User: The target sequence is: MSSSTAHHTSWAELPVEQLDSLLTRQFVTGSQVMLARLELKKGSTGPRHVHPNEQISYLAVGAMRFSIGEEGSAEERIVRAGDVLVIPGNLPHTAEAIEDTVIFDIFAPPRTEWLGRNNG
The starting antibody, heavy-chain variable domain then light-chain variable domain, is: VH: QVQLVESGGGLVKPGGSLRLSCAASGFTFRLYYMTWIRQAPGQGLEWVSYISARGEETYYADSVKGRFTISRDNAKNSLFLQMNSLRVEDTAVYYCARGYDIPFFDVWGQGTTVTVSS VL: DIQMTQSPSSLSASVGDRVTITCRASQSIYTNLNWYQQKPGKAPKLLIYAASYLKSGVPSRFSGSGSGTDFTLTISSLQPEDFATYYCQQGYDYTRITFGQGTRLEIK

Backbone model:
Amino acid sequence: MSSSTAHHTSWAELPVEQLDSLLTRQFVTGSQVMLARLELKKGSTGPRHVHPNEQISYLAVGAMRFSIGEEGSAEERIVRAGDVLVIPGNLPHTAEAIEDTVIFDIFAPPRTEWLGRNNG
Amino acid sequence: QVQLVESGGGLVKPGGSLRLSCAASGFTFRLYYMTWIRQAPGQGLEWVSYISARGEETYYADSVKGRFTISRDNAKNSLFLQMNSLRVEDTAVYYCARGYDIPFFDVWGQGTTVTVSS
Amino acid sequence: DIQMTQSPSSLSASVGDRVTITCRASQSIYTNLNWYQQKPGKAPKLLIYAASYLKSGVPSRFSGSGSGTDFTLTISSLQPEDFATYYCQQGYDYTRITFGQGTRLEIK
Repeated sequence: MSSSTAHHTSWAELPVEQLDSLLTRQFVTGSQVMLARLELKKGSTGPRHVHPNEQISYLAVGAMRFSIGEEGSAEERIVRAGDVLVIPGNLPHTAEAIEDTVIFDIFAPPRTEWLGRNNG
Repeated sequence: QVQLVESGGGLVKPGGSLRLSCAASGFTFRLYYMTWIRQAPGQGLEWVSYISARGEETYYADSVKGRFTISRDNAKNSLFLQMNSLRVEDTAVYYCARGYDIPFFDVWGQGTTVTVSS
Repeated sequence: DIQMTQSPSSLSASVGDRVTITCRASQSIYTNLNWYQQKPGKAPKLLIYAASYLKSGVPSRFSGSGSGTDFTLTISSLQPEDFATYYCQQGYDYTRITFGQGTRLEIK
């Protein structure tokens, strides 16, 4: 696939990954940035994340409680529909959906370990 | 103190079974992926199995698929490996390790030894 | 599976030397490469994740570089406590995680 060619798609056409019973993920990536769409049912708690990728999260529907920083000194904040959160690379974080939620994450550089995932 | 302590290793005959346990303390266990990694005597590291934070995703090395089952009890801060149909080639030190959805392993236990011989 | 090949398999060096260990993946893994140190009778210890990011508490004489298929771990000035076996590990295909065979670093 050439990175010099525009690619047009839609969320309806992109594969949906069921990551667990409360969480689905879809994504599209260019060579330098990735856009992901996640759907979370209320009560979904993501694992603790540490990644070098800078993250911009836009919460489109619902609300999440983020815990940001190292365990023991983390700051909590409630992120609601319409809010945007920027998380610098390598800053540990986790989040819990306190409502049914749709959130979009932008990563730079792309989360390339997601490209290695396969179904078998 | 962040700590992982394995137990349940021992001597077993080929075809036998063992259940390994890993007790976690000093961190919020339910938020981390967990893994088993083994090392046969004089050999390198071999990944065995991996389980997501909520326990709903599991993955296995081909060499153990169908014989080993990884599980966790988040209420008890415990990780397990049920090993059935053991073979001599399964002889190793077994480590549990703390991981992430990006699979790097930042905290390791000291290991428990499994010896499979007749 | 993605095969990880380390070079050299063993190495003798003196305190103060600059040491370089390489790791080659059988296909591109982008930057999804981690490095571990293991001393005899001990569990491995994470040094570097994502090819070049030092874990907190790891001495700055350790550095990592590379992307795609070729990766390097460098120790800029070898210390007595650095004599150990080093492993690389790919995290690209997390359904089939693999380690390199190891590089044993011995005192001269």
What is this target, and where does the antibody sit on it?

Model: It is a quercetin dioxygenase-like cupin family protein from Granulicella; cupins are built around a small beta-barrel. In the starting model, the heavy chain covers a strand and loop at Asp20 and Ser21, the loop from Pro47 to His51, and Glu71 and Arg111. The light chain covers Pro52, Asn90 and the stretch from Thr112 to Arg117. The site is mixed: acidic at Asp20 and Glu71, basic at Arg48, Arg111 and Arg117, greasy at Val50 and Leu115. Both the structures and the effects discussed here are computed, from predicted complexes scored at the interface, and none is measured, so real binding is unknown. Residues are counted sequentially along each chain, not by an antibody scheme.

User: Take the starting design as the template. Does a mutant with lysine in place of heavy-chain Glu57 and phenylalanine in place of light-chain Tyr92 stick better to the target?

Model: Yes, predicted binding improves. Heavy-chain Glu57, in CDR-H2, forms a salt bridge with the target's Arg117. Lys57 gives that up, and its side chain instead hydrogen-bonds to the backbone of the target's Gln18 and rests against Leu19. In CDR-L3, Phe92 keeps the contacts Tyr92 had with the target's Thr112, Leu115 and Gly116. Tyr92 has no polar partner in the model, so losing its hydroxyl plausibly costs little, but the pair does not show which edit helps. Both edits join the template.

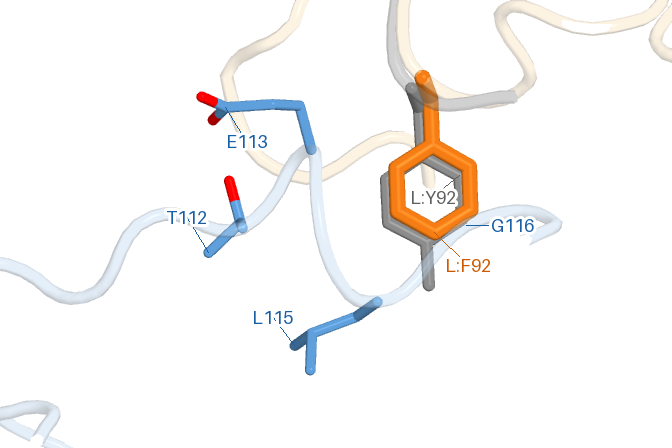
Light-chain phenylalanine in place of Tyr92 (orange; old side chain gray) beside target residues Thr112, Glu113, Leu115 and Gly116 (blue). Dashes in these pictures mark polar contacts in a single prediction; some don't hold up in repeat predictions, and the text doesn't count them.

User: Next come four edits together: methionine in place of heavy-chain Arg30, methionine in place of heavy-chain Phe104, serine in place of light-chain Thr95, and proline in place of light-chain Arg96. Do they strengthen binding to the target?

Model: Yes, the mutant is predicted to bind more strongly. In CDR-H1, residue 30 only grazes the target's Thr45 before and after. In CDR-H3, Phe104 packs against the target's Val50, while Met104 touches it only lightly. In CDR-L3, Thr95 packs on the target's Arg117; Ser95 makes a backbone hydrogen bond to it. Arg96 places a positive charge near that same arginine, and Pro96 removes it, which may ease a repulsion. Elsewhere, light-chain Asp93 gains a hydrogen bond to the backbone of Arg117, while heavy-chain Ile102 loses its packing on His51 and Arg111. The edits cannot be credited separately. All four are carried forward.

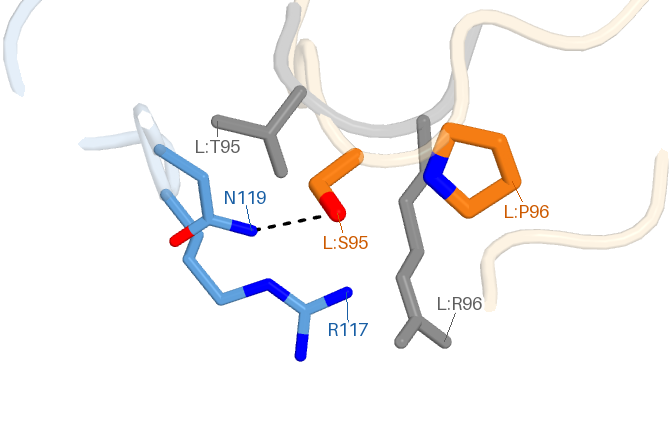
Light-chain serine in place of Thr95 and proline in place of Arg96, near target residues Arg117 and Asn119.

User: How does tyrosine in place of light-chain Phe92 affect how well the binder recognises the target?

Model: Recognition suffers, according to the prediction. The position lies in CDR-L3, and both side chains pack on the target's Thr112, Leu115 and Gly116. The contacts therefore don't explain the loss. One inference is that the tyrosine hydroxyl pays a cost for being placed in a largely greasy contact without finding a partner. As a single edit, this speaks directly for phenylalanine here. The template keeps Phe92.

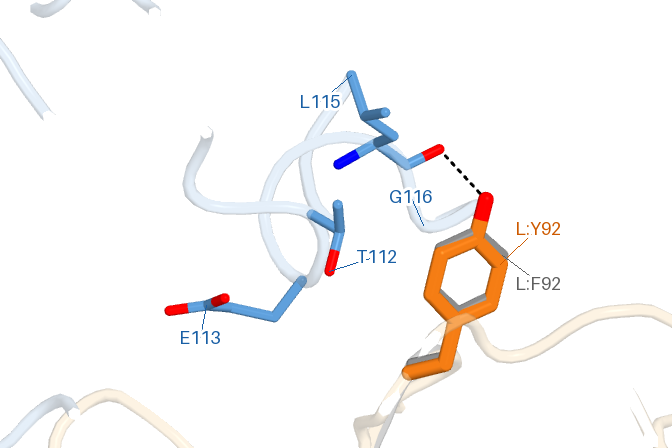
Light-chain tyrosine in place of Phe92, with target residues Thr112, Glu113, Leu115 and Gly116.

User: True or false: tryptophan in place of heavy-chain Tyr32, aspartate in place of heavy-chain Arg54, serine in place of heavy-chain Asp101 and valine in place of light-chain Tyr53 together strengthen binding.

Model: False; predicted binding gets much weaker, and the model no longer places the mutant reliably on the target. In the template, Tyr32 in CDR-H1 hydrogen-bonds to the target's Arg48 and Glu71. Arg54 in CDR-H2 forms a salt bridge with Asp20, and Asp101 in CDR-H3 hydrogen-bonds to His49. Light-chain Tyr53, in CDR-L2, packs on Pro52 and Asn90. With no dependable new contacts, the damage can't be divided among the edits, though aspartate at position 54 would likely set negative against negative at Asp20. The template is unchanged.

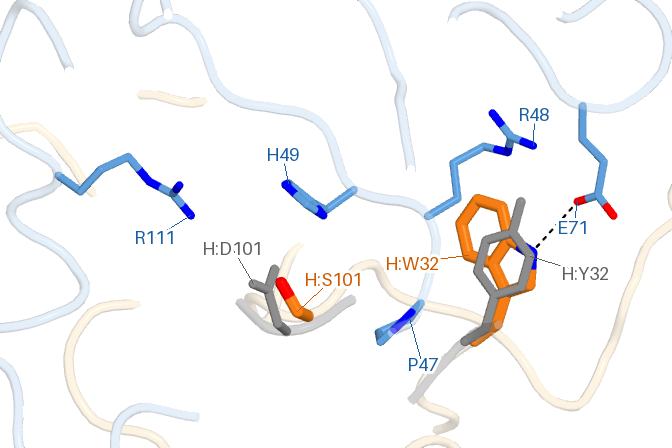
Heavy-chain serine in place of Asp101 and tryptophan in place of Tyr32, around target residues Pro47, Arg48, His49, Glu71 and Arg111.

User: Does asparagine in place of heavy-chain Asp101 make the binder stick better?

Model: No, it makes predicted binding much worse. Asp101, in CDR-H3, packs on the target's Pro47 and hydrogen-bonds to His49. Asn101 still touches both residues, but the hydrogen bond is gone. Heavy-chain Tyr100 gains packing on His49, which evidently doesn't compensate. Asparagine is close to aspartate in size but carries no charge, so the likely reason is the loss of a negative charge in a region that also holds the target's Arg111. Asp101 stays in the template.

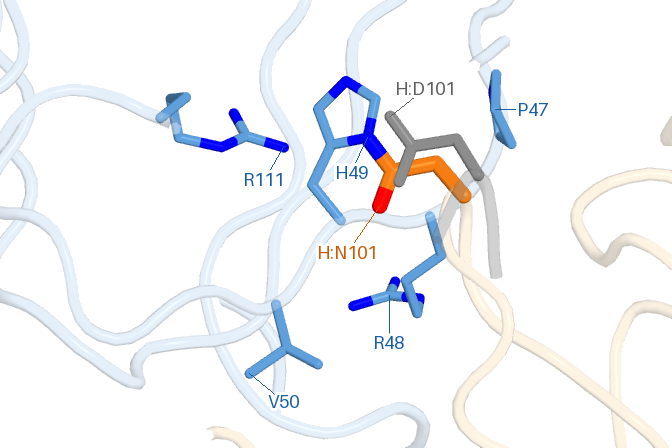
Heavy-chain asparagine in place of Asp101, near target residues Pro47, Arg48, His49, Val50 and Arg111.

User: Does leucine in place of heavy-chain Tyr59 strengthen binding to the target?

Model: No, binding is predicted to get weaker. Tyr59, in CDR-H2, packs on the target's Asn118, near the end of the chain; Leu59 scarcely reaches it. Heavy-chain Lys57 also loses its packing on Leu19, while Tyr100 gains contact with His49. Leucine is smaller and lacks the aromatic ring and hydroxyl, so it probably offers less to a polar asparagine. Tyr59 is kept.

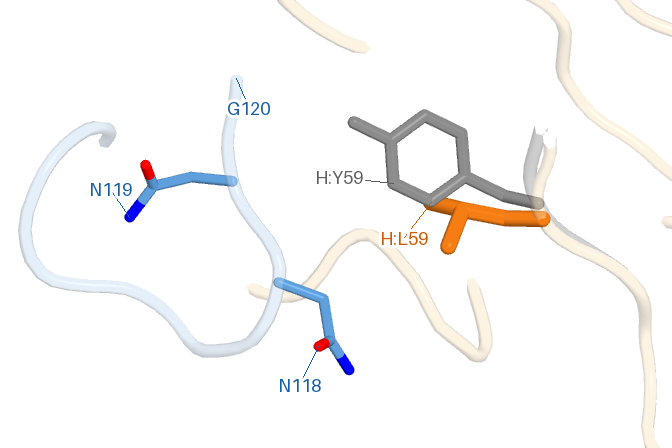
Heavy-chain leucine in place of Tyr59, with target residues Asn118, Asn119 and Gly120.

User: What happens to recognition with aspartate in place of heavy-chain Glu56 and tyrosine in place of light-chain Phe92?

Model: Recognition suffers badly in the prediction. Glu56, in CDR-H2, hydrogen-bonds to both the side chain and the backbone of the target's Ser21, despite having the like-charged Asp20 close by. Asp56 keeps that unfavourable neighbour and loses the contacts with Ser21, probably because its side chain is shorter. Tyr92 packs as Phe92 did. Heavy-chain Arg54 also loses packing on Leu22, and light-chain Asp93 its hydrogen bond to the backbone of Arg117. Tyrosine at 92 alone gives a smaller loss, which suggests that Asp56 adds harm, though it isn't tested alone. Neither edit enters the template.

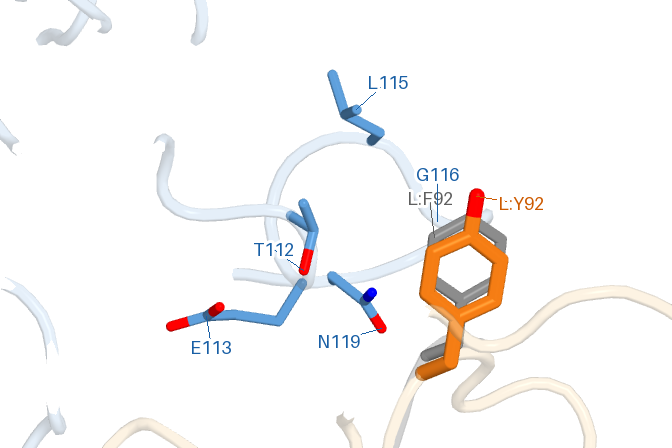
Light-chain tyrosine in place of Phe92, from the mutant that also has heavy-chain aspartate in place of Glu56, near target residues Thr112, Glu113, Leu115, Gly116 and Asn119.

User: True or false: binding is strengthened by threonine in place of heavy-chain Ile102, with aspartate in place of Tyr30, tyrosine in place of Phe92 and glutamate in place of Ser95, all three in the light chain.

Model: False; binding is predicted to be far weaker, with no trustworthy placement on the target. In the template, Ile102 in CDR-H3 packs on the target's Glu113, and Tyr30 in CDR-L1 lies against Thr112 and Leu115. In CDR-L3, Phe92 covers Thr112, Leu115 and Gly116, while Ser95 makes a backbone hydrogen bond to Arg117. A plausible reason is that the edits make a partly greasy contact too polar. Tyrosine at 92 is unfavourable alone, but the other three can't be separated. The template stands.

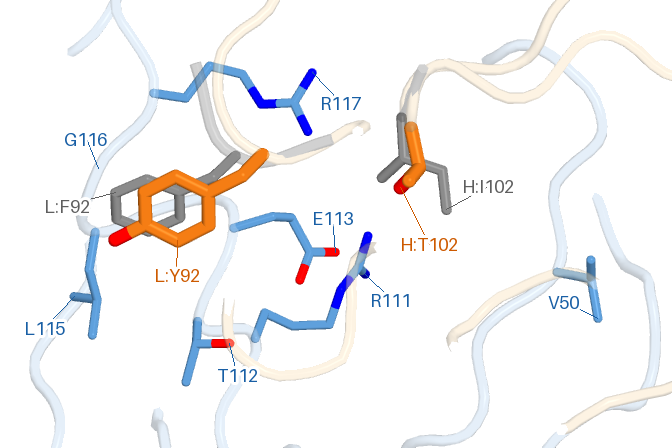
Light-chain tyrosine in place of Phe92 and heavy-chain threonine in place of Ile102, around target residues Val50, Arg111, Thr112, Glu113, Leu115, Gly116 and Arg117.

User: Does glutamine in place of heavy-chain Asp101 make the binder stick better to the target?

Model: No, predicted binding becomes much worse, and the mutant has no reliable pose from which to read new contacts. What is at stake is the template's packing on the target's Pro47 and hydrogen bond to His49. Glutamine is polar but uncharged, and longer than aspartate. Like asparagine, it removes the negative charge, so the two results agree. Asp101 remains.

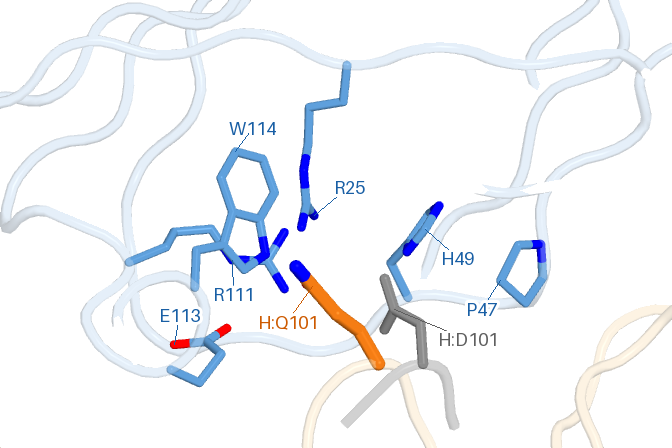
Heavy-chain glutamine in place of Asp101, laid onto the earlier design's pose, with target residues Arg25, Pro47, His49, Arg111, Glu113 and Trp114.

User: Does glutamate in place of heavy-chain Asp101 strengthen the binding?

Model: No, binding is predicted to get weaker, though the loss is smaller than with asparagine or glutamine. Glu101 hydrogen-bonds to the target's His49 and Trp114 and forms a salt bridge with Arg111, but no longer packs on Pro47. Heavy-chain Lys57 gains a hydrogen bond to the backbone of Gly120, while light-chain Asp93 loses its own to the backbone of Arg117. The listed contacts look rich, so they don't account for the loss. Perhaps the charge suits the site but the extra length does not. The template keeps aspartate.

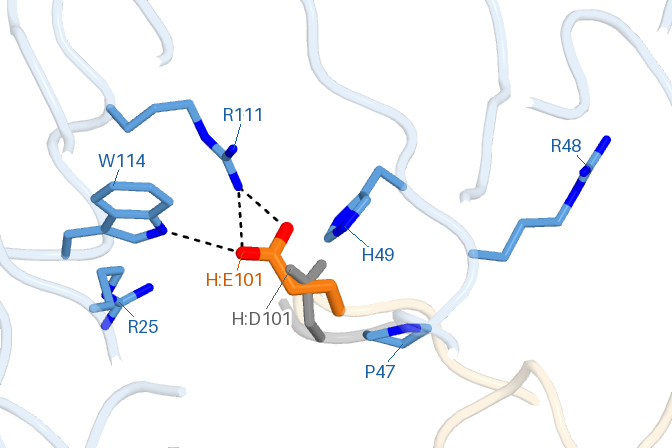
Heavy-chain glutamate in place of Asp101, near target residues Arg25, Pro47, Arg48, His49, Arg111 and Trp114.

User: How do phenylalanine in place of heavy-chain Arg54 and leucine in place of heavy-chain Asp101 affect recognition of the target?

Model: Recognition is predicted to suffer severely, and the pose is again unreliable. Arg54 packs on the target's Asp20 and Leu22 and forms a salt bridge with Asp20; Asp101 hydrogen-bonds to His49. Both replacements are greasy and uncharged, so neither can restore those polar interactions, which is the likely problem. The two losses can't be weighed separately. Neither edit is kept.

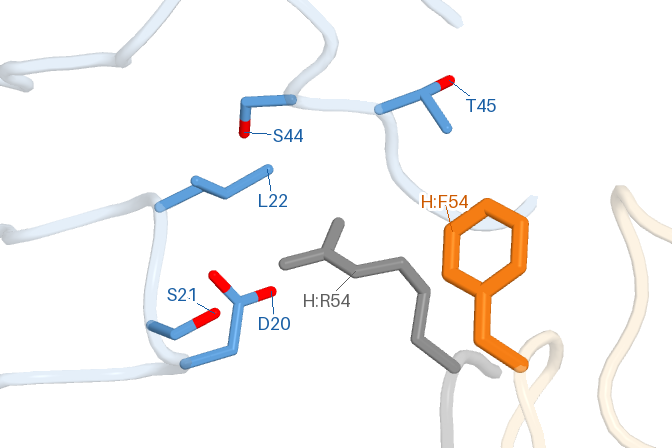
Heavy-chain phenylalanine in place of Arg54, with target residues Asp20, Ser21, Leu22, Ser44 and Thr45.

User: True or false: valine in place of both Ala53 and Ile102 in the heavy chain, with leucine in place of Phe92 and glutamate in place of Asp93 in the light chain, strengthens binding.

Model: False; predicted binding gets weaker. In CDR-H2, Val53 packs on the target's Pro47, which Ala53 only grazes. In CDR-H3, Val102 stays on Glu113 as Ile102 did. In CDR-L3, Leu92 loses Thr112 and Leu115, though it touches Glu113 and Gly116 and gains a backbone hydrogen bond to Asn119. Glu93 still packs on Arg117 but drops Asp93's hydrogen bond to its backbone, and light-chain Tyr94 loses a backbone pairing there too. The weaker light-chain contacts may outweigh the heavy-chain gain, but no single edit can be blamed. The template is unaltered.

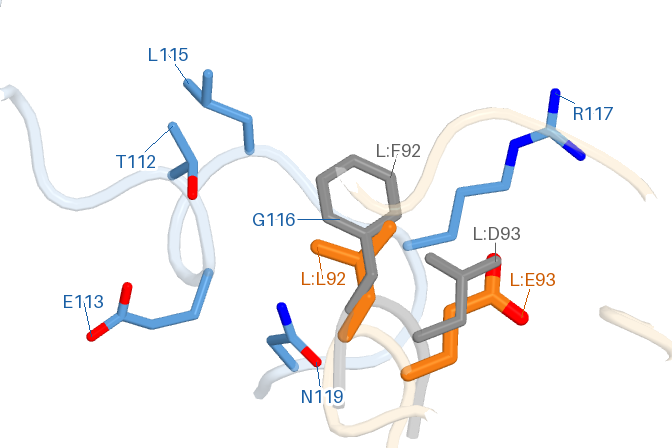
Light-chain leucine in place of Phe92 and glutamate in place of Asp93, near target residues Thr112, Glu113, Leu115, Gly116, Arg117 and Asn119.

User: Does arginine in place of light-chain Tyr53 make the binder stick better?

Model: No, the prediction is for worse binding. Tyr53, in CDR-L2, packs on the target's Pro52 and Asn90; Arg53 keeps only Pro52. A flat aromatic ring commonly suits proline, and arginine brings a charge with no listed acidic partner, so the exchange probably gains nothing. Tyr53 stays.

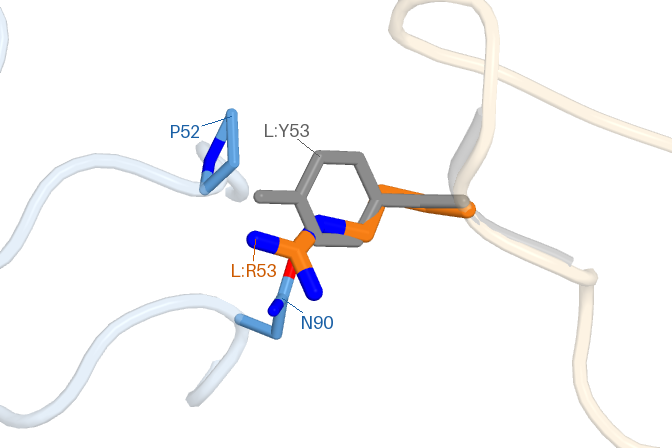
Light-chain arginine in place of Tyr53, with target residues Pro52 and Asn90.

User: Does valine in place of heavy-chain Tyr33 strengthen binding to the target?

Model: Yes, predicted binding is stronger. Tyr33, in CDR-H1, packs on the target's Pro47, and Val33 barely meets it, so the direct contact shrinks. The gains are next door: Arg54 adds a hydrogen bond to Ser21, while Asp101 pairs backbone to backbone with Arg48 and its side chain hydrogen-bonds to the backbone of Val50, at the price of its packing on Pro47. The smaller side chain may give its neighbours room to settle. Val33 enters the template.

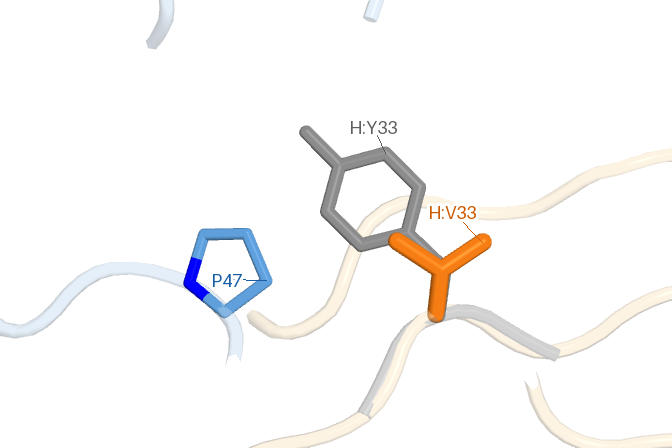
Heavy-chain valine in place of Tyr33, beside target residue Pro47.

User: How is recognition affected by phenylalanine in place of Leu31 and arginine in place of Tyr59 in the heavy chain, with valine in place of Tyr30 and aspartate in place of Tyr94 in the light chain?

Model: Recognition is predicted to be far poorer. Phe31, in CDR-H1, adds packing on the target's Thr45 and Thr94 and keeps the backbone pairing with Arg48. But Arg59 loses Tyr59's contact with Asn119, Val30 keeps Thr112 but not Leu115, and Asp94 loses both the backbone pairing with Arg117 and the packing on Asn118. Light-chain Asp1 also loses its salt bridge with Arg117. Replacing three tyrosines probably removes more contact than Phe31 adds, though the shares are unknown. None of these edits is kept.

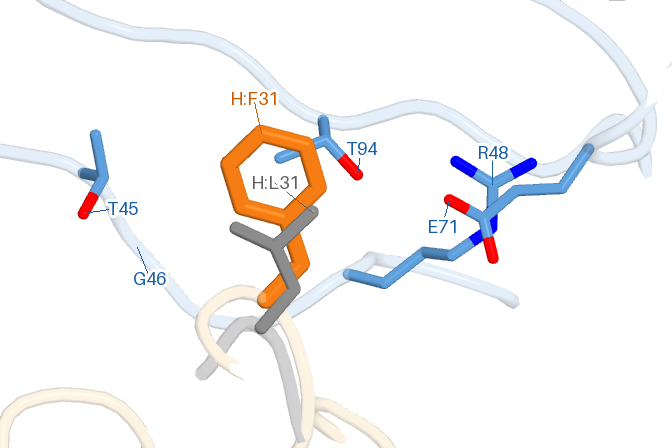
Heavy-chain phenylalanine in place of Leu31, with target residues Thr45, Gly46, Arg48, Glu71 and Thr94.

User: Which design stands best overall?

Model: The template with valine at heavy-chain position 33, predicted to bind far better than the start. It also carries heavy-chain Met30, Lys57 and Met104, and light-chain Phe92, Ser95 and Pro96.
The best design, heavy chain then light chain, is: VH: QVQLVESGGGLVKPGGSLRLSCAASGFTFMLYVMTWIRQAPGQGLEWVSYISARGEKTYYADSVKGRFTISRDNAKNSLFLQMNSLRVEDTAVYYCARGYDIPMFDVWGQGTTVTVSS VL: DIQMTQSPSSLSASVGDRVTITCRASQSIYTNLNWYQQKPGKAPKLLIYAASYLKSGVPSRFSGSGSGTDFTLTISSLQPEDFATYYCQQGFDYSPITFGQGTRLEIK

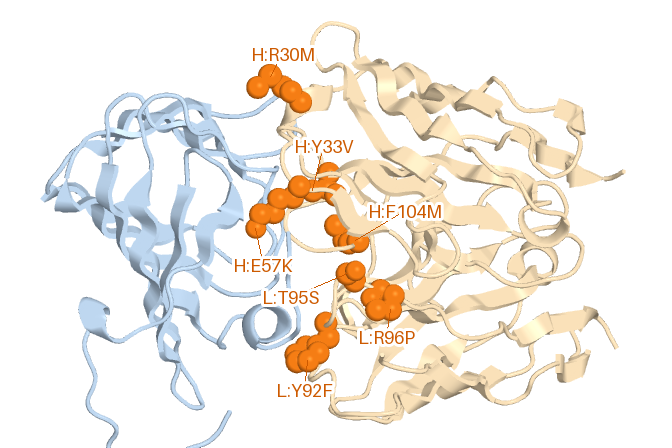
The whole final complex, with the target pale blue, the binder pale orange and the side chains that differ from the start shown as orange spheres.

User: So what does this target want from a binder?

Model: The predictions favor a short, negatively charged side chain at heavy-chain 101, facing the target's His49 and Arg111. Aspartate beats glutamate there, and uncharged asparagine or glutamine does much worse. At heavy-chain 54 they favor a positive charge against Asp20, and at 56 a glutamate long enough to reach Ser21, though both positions are tested only alongside other edits. Tyrosine suits heavy-chain 59, by Asn118 and Asn119, better than leucine, while heavy-chain 33 prefers the smaller valine.

On the light chain, position 92 wants phenylalanine rather than tyrosine against Thr112, Leu115 and Gly116, and position 53 wants tyrosine rather than arginine on Pro52 and Asn90. Tyr30 and Tyr94 look worth keeping, with less certainty. Avoid stripping charge from heavy-chain 101 or placing an unpartnered hydroxyl at light-chain 92. Removing the positive charge at light-chain 96, near Arg117, also looks sensible, but that edit, like lysine at heavy-chain 57, is supported only as part of a group.